Mutating a nanobody against ribosome-binding factor A

The target was ribosome-binding factor A from Myxococcales, with this sequence: MAGEVKRASRVAEGIREELSLLLTTRVRDPRLSGVLVSRVALTDDLRSARVYFRLLEGGDGDRIEAAKTGLSKAAGLLRKELGAKLKLRVVPELRFTYDEGQEARDRIDALLEEVRRERKPGE

The starting nanobody, numbered sequentially rather than by an antibody scheme, was: QVQLQESGGGLVQAGGSLRLSCAASGSISSFYYMGWYRQAPGKQREFVAISNLVNPSDAGSVKGRFTISRDNAKNTVYLQMNSLEPEDTAVYYCNVVRLDRNYWGQGTQVTVSA

Predicted complex (target, then binder):
């Protein structure tokens, strides 16, 4: 159990990093512009990955559905590149879910950074 | 730590043009996304445009009047704003992203007079 959780977490982080790069370098679908992978959750058997994403422009229902459609269209390419880059024997299926919680947190963090930058350097 | 330096804001008459610049410096030399948001008084921050790492051209614009571009070698993003109107008046913020980390500039004021 503990060893499987540690391996799943490590593979999940590798997937998050590679998907982030691939979405900005290999996929030219306009529906995927501004997609940011916030986290990845793998099943214990490493066969399925839930990819949480958000949109830098913010998301309404239509924009979120367009992004999900584009991600689904790109899934084959993404899985192929993941397998090659991460040397995975079995590449998990990708399921895409909009990360509503991360969107709220990112908005708060952006406001806090604005306050910090208005302060003197060195604080 | 990433530092962002915005420039190019100012006062312009309706119908005019401005070009905003944002140079990113610090420990990260490449960003997955570089882009612009704006915030008018009393309103929420609004997305303007974004450019990704290998497609330095336009993604998202205000009805075709704004064009984004970036120079990856300089970690600099530009926003060309044409046919400006009073409703474009806002503080424009540079935003850069690598992985899940967001970095924001201090903002540059754009004021469009009638």
């Amino acid at each position: 159990m503990a060893g499987e959780v540690k391996r799943a977490s490590r593979v999940a982080e590798g997937i998050r990093e590679e998907l982030s790069l691939l979405l900005t370098t290999r996929v030219r679908d306009p529906r995927l512009s501004g997609v940011l992978v916030s986290r990845v959750a793998l099943t214990d058997d490493l066969r399925s990955a839930r990819v949480y994403f958000r949109l830098l422009e913010g998301g309404d229902g239509d924009r979120i559905e367009a992004a999900k459609t584009g991600l689904s269209k790109a899934a084959g390419l993404l899985r192929k590149e993941l397998g090659a880059k991460l040397k995975l024997r079995v590449v998990p299926e990708l399921r895409f879910t909009y990360d509503e919680g991360q969107e709220a947190r990112d908005r708060i963090d952006a406001l806090l950074e604005e306050v910090r930058r208005e302060r003197k350097p060195g604080e | 730590q990433v530092q962002l330096q915005e420039s190019g804001g100012g006062l312009v008459q309706a119908g005019g043009s401005l070009r905003l610049s944002c140079a990113a410096s610090g420990s990260i030399s490449s960003f997955y996304y570089m882009g612009w948001y704006r915030q008018a008084p009393g309103k929420q921050r609004e997305f303007v445009a974004i450019s990704n790492l290998v497609n330095p051209s336009d993604a998202g614009s205000v009805k075709g009047r704004f064009t984004i571009s970036r120079d990856n070698a300089k970690n600099t993003v530009y926003l060309q704003m044409n046919s400006l109107e009073p409703e474009d008046t806002a503080v424009y913020y540079c935003n850069v992203v690598r992985l899940d980390r967001n970095y924001w500039g201090q903002g540059t004021q754009v004021t469009v007079s009638a």

All structures and outcomes here came from predictions, not from measured binding.

The first mutant combined S30N in the nanobody's CDR1 with N55M and P56T in CDR2. The starting design had no reliable pose, so the old residues had no assignable contacts. These mutations were predicted to strengthen binding, and the mutant became the parent sequence. Met55 packed against target Arg28, Asp29 and Ser33, while Asn30 and Thr56 made no steady contact. A long, flexible methionine may suit that target loop, although its share of the gain was not isolated.

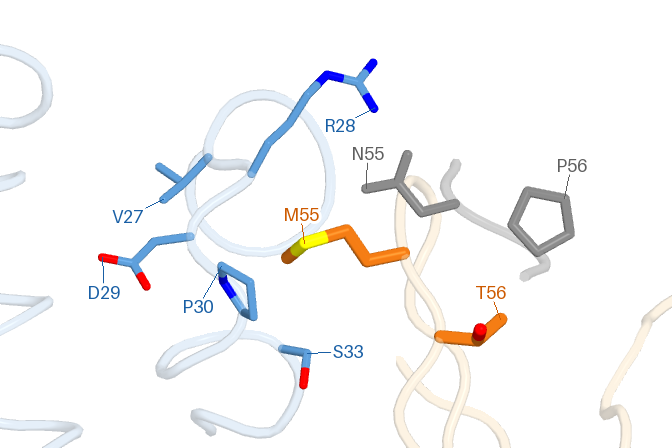
N55M and P56T near target Arg28, Asp29 and Ser33, with old side chains gray, new ones orange and target residues blue. The close-ups each come from a single predicted structure, whose polar contacts are dashed; the discussion ignores those that don't recur across predictions.

Next came N52F and V54Y in CDR2, where Asn52 had rested on target Thr24, and Val54 on target Thr25 and Arg28. The calculation strongly disfavored the pair, and the parent sequence was kept. No dependable pose emerged, perhaps because aromatic rings were too bulky for this closely fitted stretch.

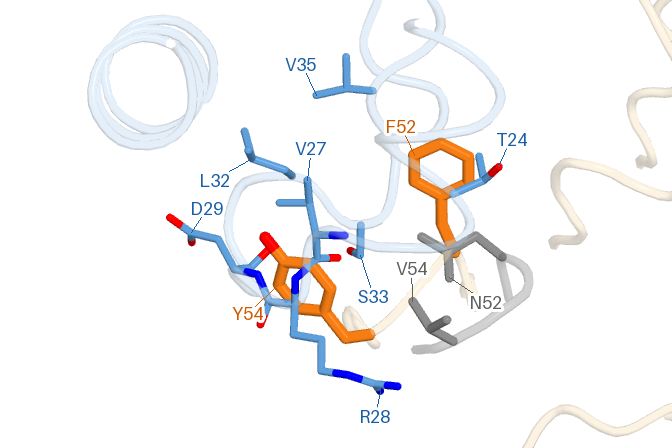
N52F and V54Y overlaid on the parent's pose, near target Thr24 and Arg28.

Another mutant joined Y32M in CDR1 to D100Y and N102V in CDR3. Tyr32 had packed against Ser20, Leu21 and Thr24 of a target helix, Asp100 had grazed target Arg16, and Asn102 had no steady partner. Binding was predicted to weaken greatly. The mutant could not be placed reliably, and the old contacts did not single out a cause.

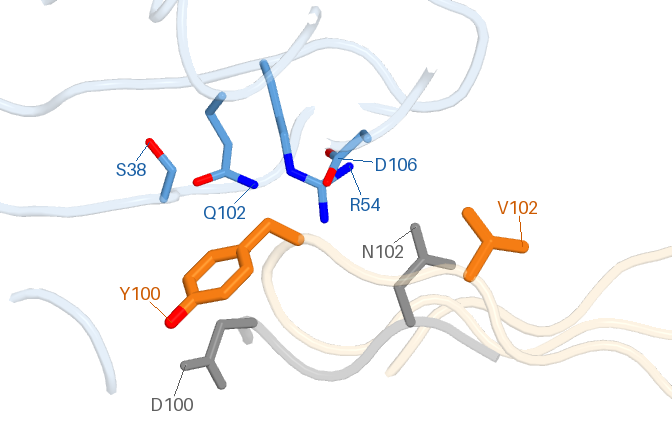
D100Y and N102V with target Ser38, Arg54, Gln102 and Asp106.

Y32N was then paired with I50Y, changing the same helix-facing tyrosine and a CDR2 isoleucine that had lightly brushed target Gly34 and Leu56. This mutant was heavily disfavored by the calculation and had no settled pose. A short, polar asparagine may have covered the helix poorly, or the new tyrosine may have crowded the interface.

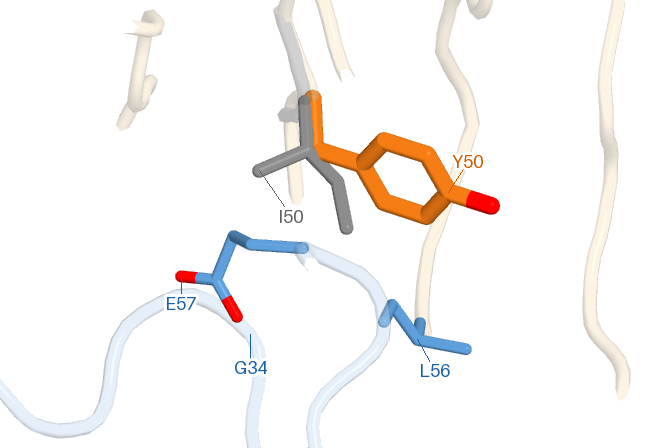
I50Y overlaid on the parent's pose, beside target Gly34, Leu56 and Glu57.

Y32M was tried with L99R, again replacing the tyrosine on the target helix, along with a CDR3 leucine that had packed against target Glu17. Predicted binding fell sharply, and no clear pose remained. Arginine might have paired with the glutamate, but target Arg16 lay next door and could have repelled it.

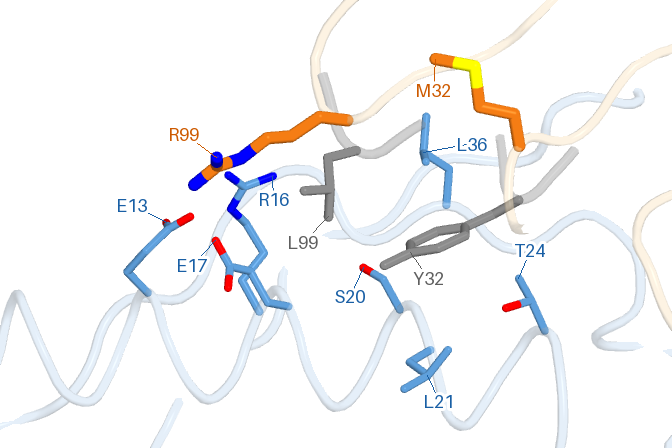
L99R and Y32M overlaid on the parent's pose, along target Arg16, Glu17, Ser20 and Thr24.

The following mutant carried N52F and L53P. Asn52 had touched target Thr24, while Leu53 had formed a backbone-to-backbone hydrogen bond with that threonine and packed on target Thr25. The calculation went strongly against the mutant and found no trustworthy pose. Proline lacks an amide hydrogen and restricts the backbone, so it may have disrupted that pairing, though Phe52 could also have contributed.

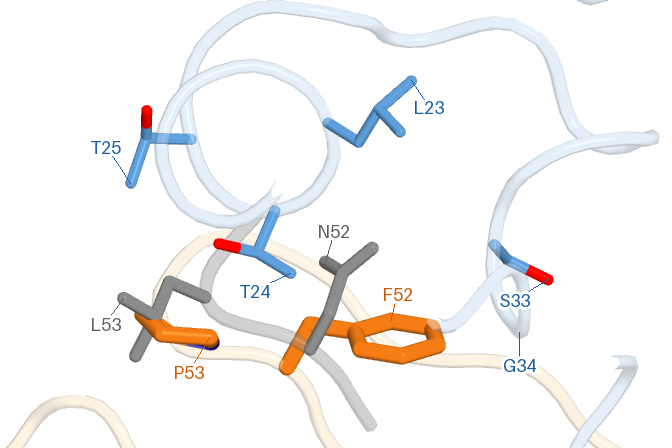
N52F and L53P overlaid on the parent's pose, near target Thr24 and Thr25.

L53S and V54H replaced the CDR2 residues that had together covered target Thr25 and Arg28, with Leu53 also bonded to the backbone of target Thr24. They were predicted to weaken binding greatly, leaving the pose unresolved. Serine can still make backbone hydrogen bonds, so lost nonpolar packing was a plausible explanation.

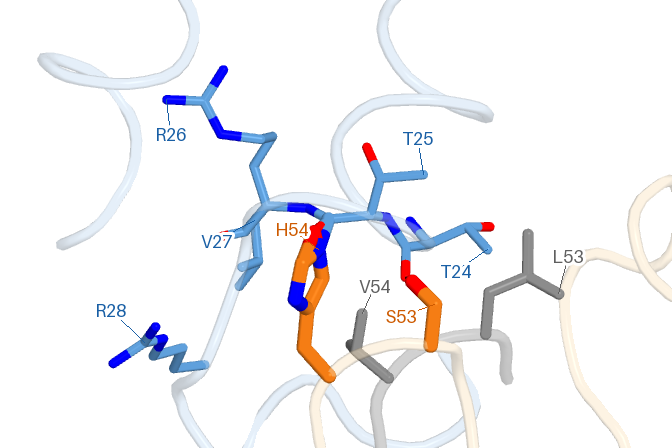
L53S and V54H beside the target stretch from Thr24 to Arg28.

Y33F in CDR1 was combined with L99W. Tyr33 had packed against target Thr24, Ser33, Gly34, Val35 and Leu56 and hydrogen-bonded to the Val35 backbone, while Leu99 had lain on target Glu17. The result was strongly disfavored by the calculation, with no reliable pose. Phenylalanine keeps the ring but lacks the hydroxyl, which may have cost the hydrogen bond; tryptophan's bulk was another possible cause.

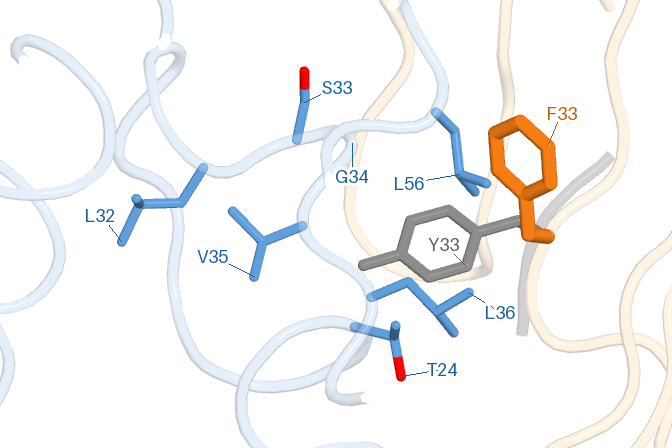
Y33F overlaid on the parent's pose, among target Thr24, Gly34, Val35 and Leu56.

The same positions then received Y33R and L99V, replacing the tyrosine bonded to target Val35 and the leucine on target Glu17. A large loss of binding was predicted, and the placement became uncertain. Arginine can donate hydrogen bonds but probably could not reproduce the ring's fit, and valine has less reach than leucine.

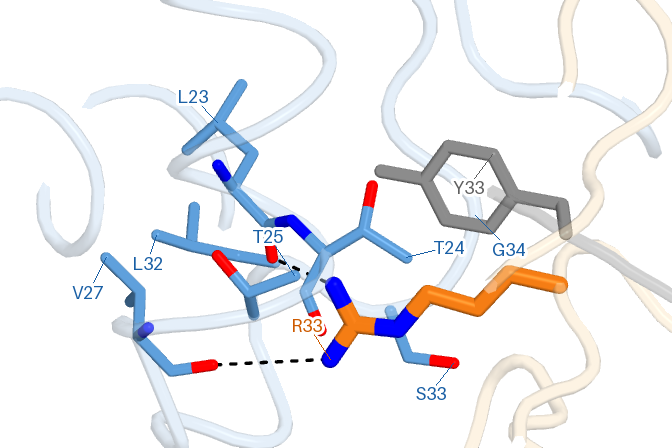
Y33R with target Thr24, Leu32, Ser33 and Gly34.

M55D and L99H altered the methionine lying on target Arg28, Asp29 and Ser33 and the leucine against target Glu17. The calculation rated this mutant far below the parent sequence and gave it no firm pose. Both mutations traded nonpolar surface for polar groups, and Asp55 may also have been repelled by target Asp29.

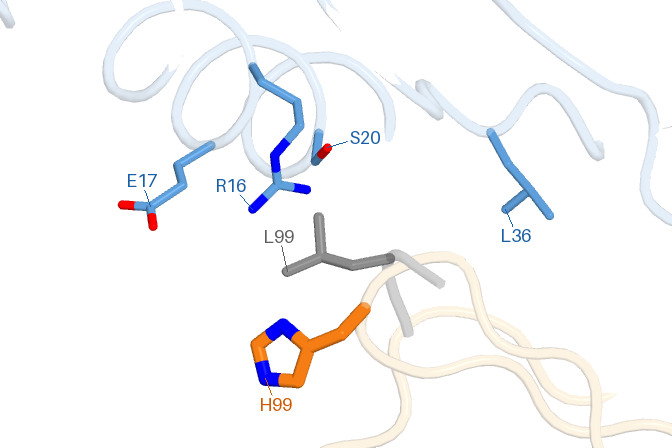
L99H near target Arg16, Glu17, Ser20 and Leu36.

Y32K, Y33K and I50E were introduced together. The tyrosines had covered the target helix and the region around target Val35, and Ile50 had just reached target Gly34 and Leu56. Binding was predicted to be much weaker, with no convincing pose. Burying charges against this largely uncharged surface would probably be costly.

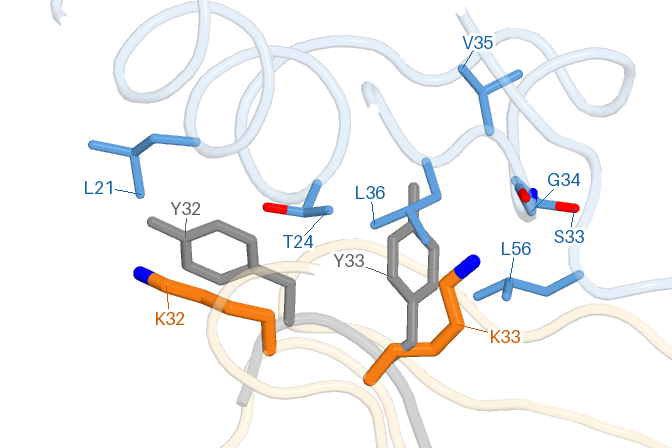
Y32K and Y33K overlaid on the parent's pose, near target Leu21, Thr24, Val35 and Leu56.

Y32L, M55I and L99N touched all three CDRs, at residues that had met the target helix around Ser20, the target loop around Asp29, and target Glu17, respectively. The combination was strongly disfavored by the calculation, and the parent sequence still stood. No stable pose was found. Branched isoleucine may have fitted the loop less well than methionine, or asparagine may have lost leucine's packing.

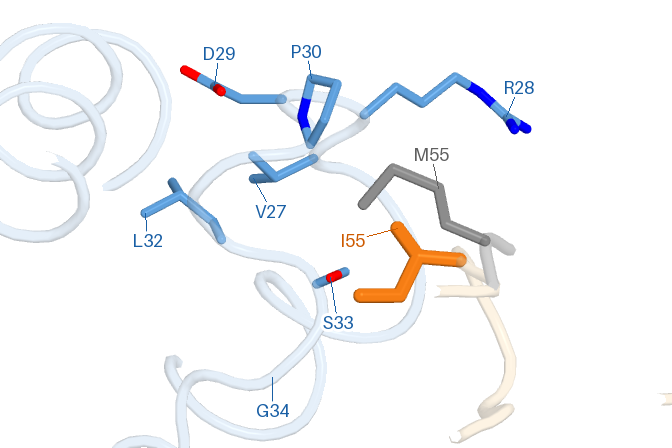
M55I overlaid on the parent's pose, beside target Arg28, Asp29 and Ser33.

F31A was paired with Y32L in CDR1. Phe31 had made no steady target contact, whereas Tyr32 had lain across target Ser20, Leu21 and Thr24. The pair was predicted to strengthen binding greatly and was carried into the new parent sequence. Ala31 had no steady contact either, Leu32 packed on target Ser20 and Thr24, and the backbone of Leu99 gained a hydrogen bond to target Arg16. A slimmer CDR1 may have let the nanobody settle better against the helix, though neither mutation was tested alone. Evidently Leu32 could be accommodated, which cast suspicion on its earlier companions, M55I and L99N.

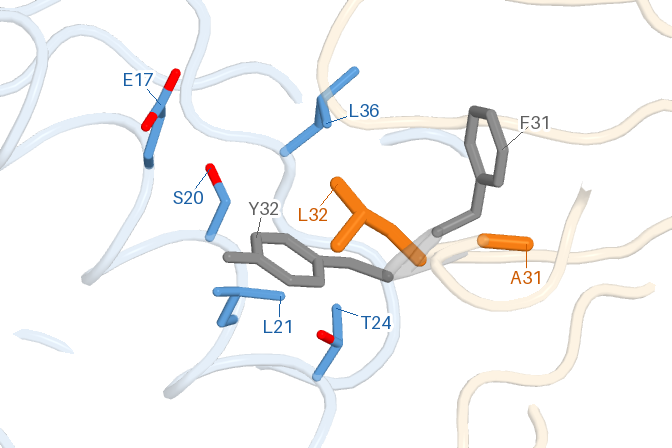
F31A and Y32L with target Glu17, Ser20, Leu21 and Thr24.

D58Y in CDR2 and R101G in CDR3 replaced residues without steady target contacts. Against the updated parent sequence, the mutant was predicted to weaken binding severely and was dropped. It had no dependable pose, which the contacts did not explain; glycine may have made CDR3 too flexible.

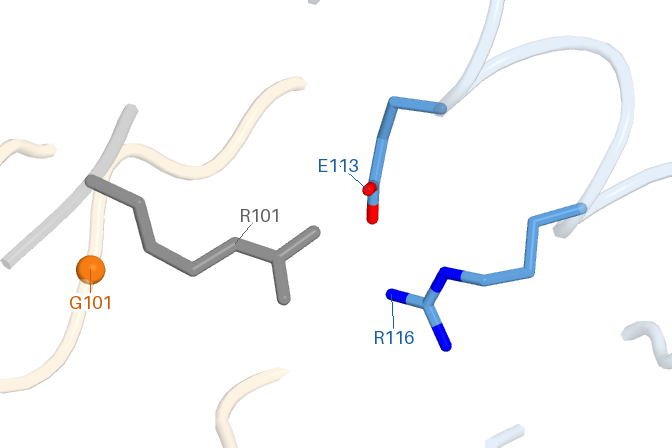
R101G overlaid on the parent's pose, with target Glu113 and Arg116.

Another mutant brought together M34V in CDR1, L53A and N102E. Of the old residues, only Leu53 had steadily engaged the target, bonding to the Thr24 backbone and packing on Thr25. The calculation strongly disfavored this set and left its pose undefined. Alanine would remove most of leucine's packing surface, while M34V might have disturbed the nanobody's own fold.

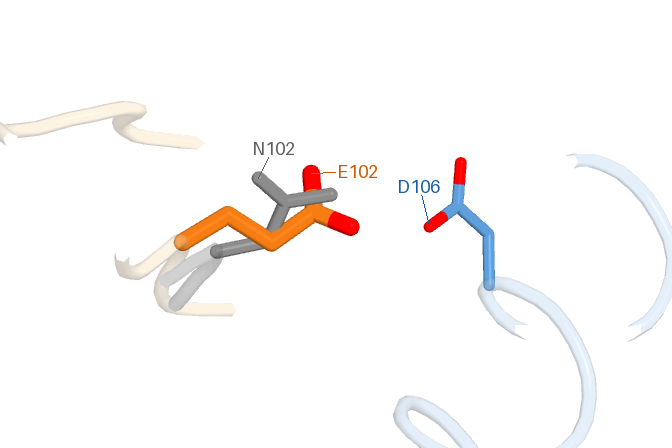
N102E overlaid on the parent's pose, with target Asp106.

D58Y and N102E were then combined, at positions where neither Asp58 nor Asn102 had a steady target partner. This mutant was favored by the calculation and replaced the parent sequence. Glu102 formed a salt bridge with target Arg54, Tyr58 made no steady contact, and Leu32 lost its packing on target Thr24. The charge pair was the most visible reason for the gain, although a contribution from Tyr58 could not be excluded. Both mutations had appeared in disfavored mutants, suggesting that their companions there, R101G in one and M34V or L53A in the other, had caused the trouble.

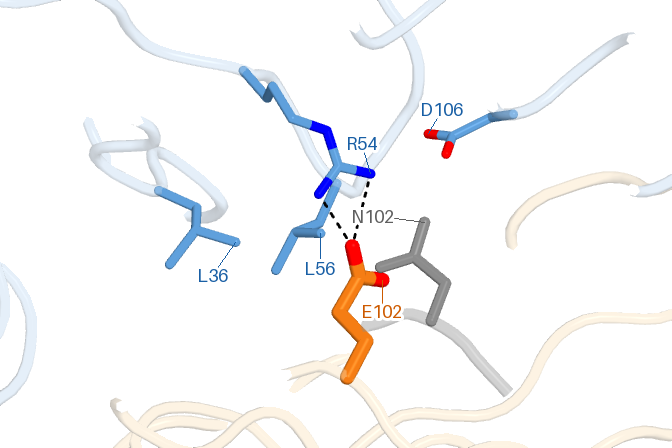
N102E with target Leu36, Arg54, Leu56 and Asp106.

That mutant was the best overall, with a confidently modelled interface and far stronger predicted binding than the start. It carried S30N, F31A, Y32L, N55M, P56T, D58Y and N102E: QVQLQESGGGLVQAGGSLRLSCAASGSISNALYMGWYRQAPGKQREFVAISNLVMTSYAGSVKGRFTISRDNAKNTVYLQMNSLEPEDTAVYYCNVVRLDREYWGQGTQVTVSA

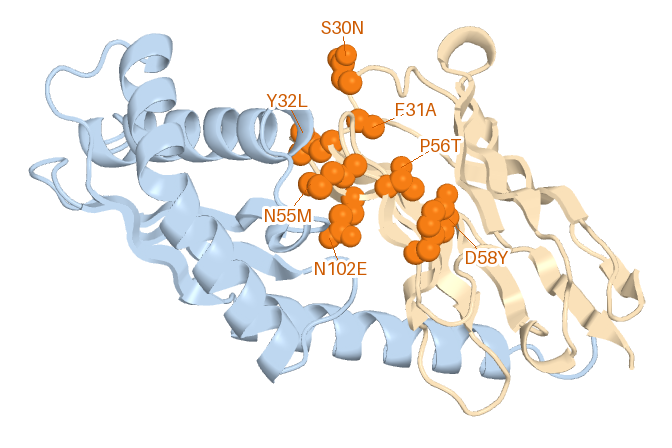
The final complex, with the target pale blue, the nanobody pale orange and side chains that differ from the start as orange spheres.

For this target, the predictions favored close packing supported by backbone hydrogen bonds. In CDR1, they favored tyrosine at position 33, packed against target Thr24, Gly34, Val35 and Leu56 and bonded to the Gly34 and Val35 backbone, beside a small Ala31 and a Leu32 resting on target Ser20. In CDR2, they favored compact Asn52 on target Thr24, then nonpolar Leu53, Val54 and Met55 along target Thr25, Arg28, Asp29 and Ser33, with the Leu53 backbone bonded to Thr24. In CDR3, they favored leucine at 99 against target Arg16 and Glu17, and an acidic side chain at 102 facing target Arg54.

Other nanobody residues completed the modelled interface: Val97 packed on target Leu36, framework Tyr37 bonded to the backbone of target Leu56, and framework Phe47, with Ile50 and Ser57, met target Glu57.

The predictions disfavored mutants with aromatic bulk at nanobody positions 50, 52 or 54, charges at 32, 33 or 55, or any tested replacement of Tyr33, Leu53 or Leu99. Because mutations always came in groups, these patterns were cautions rather than verdicts on individual residues.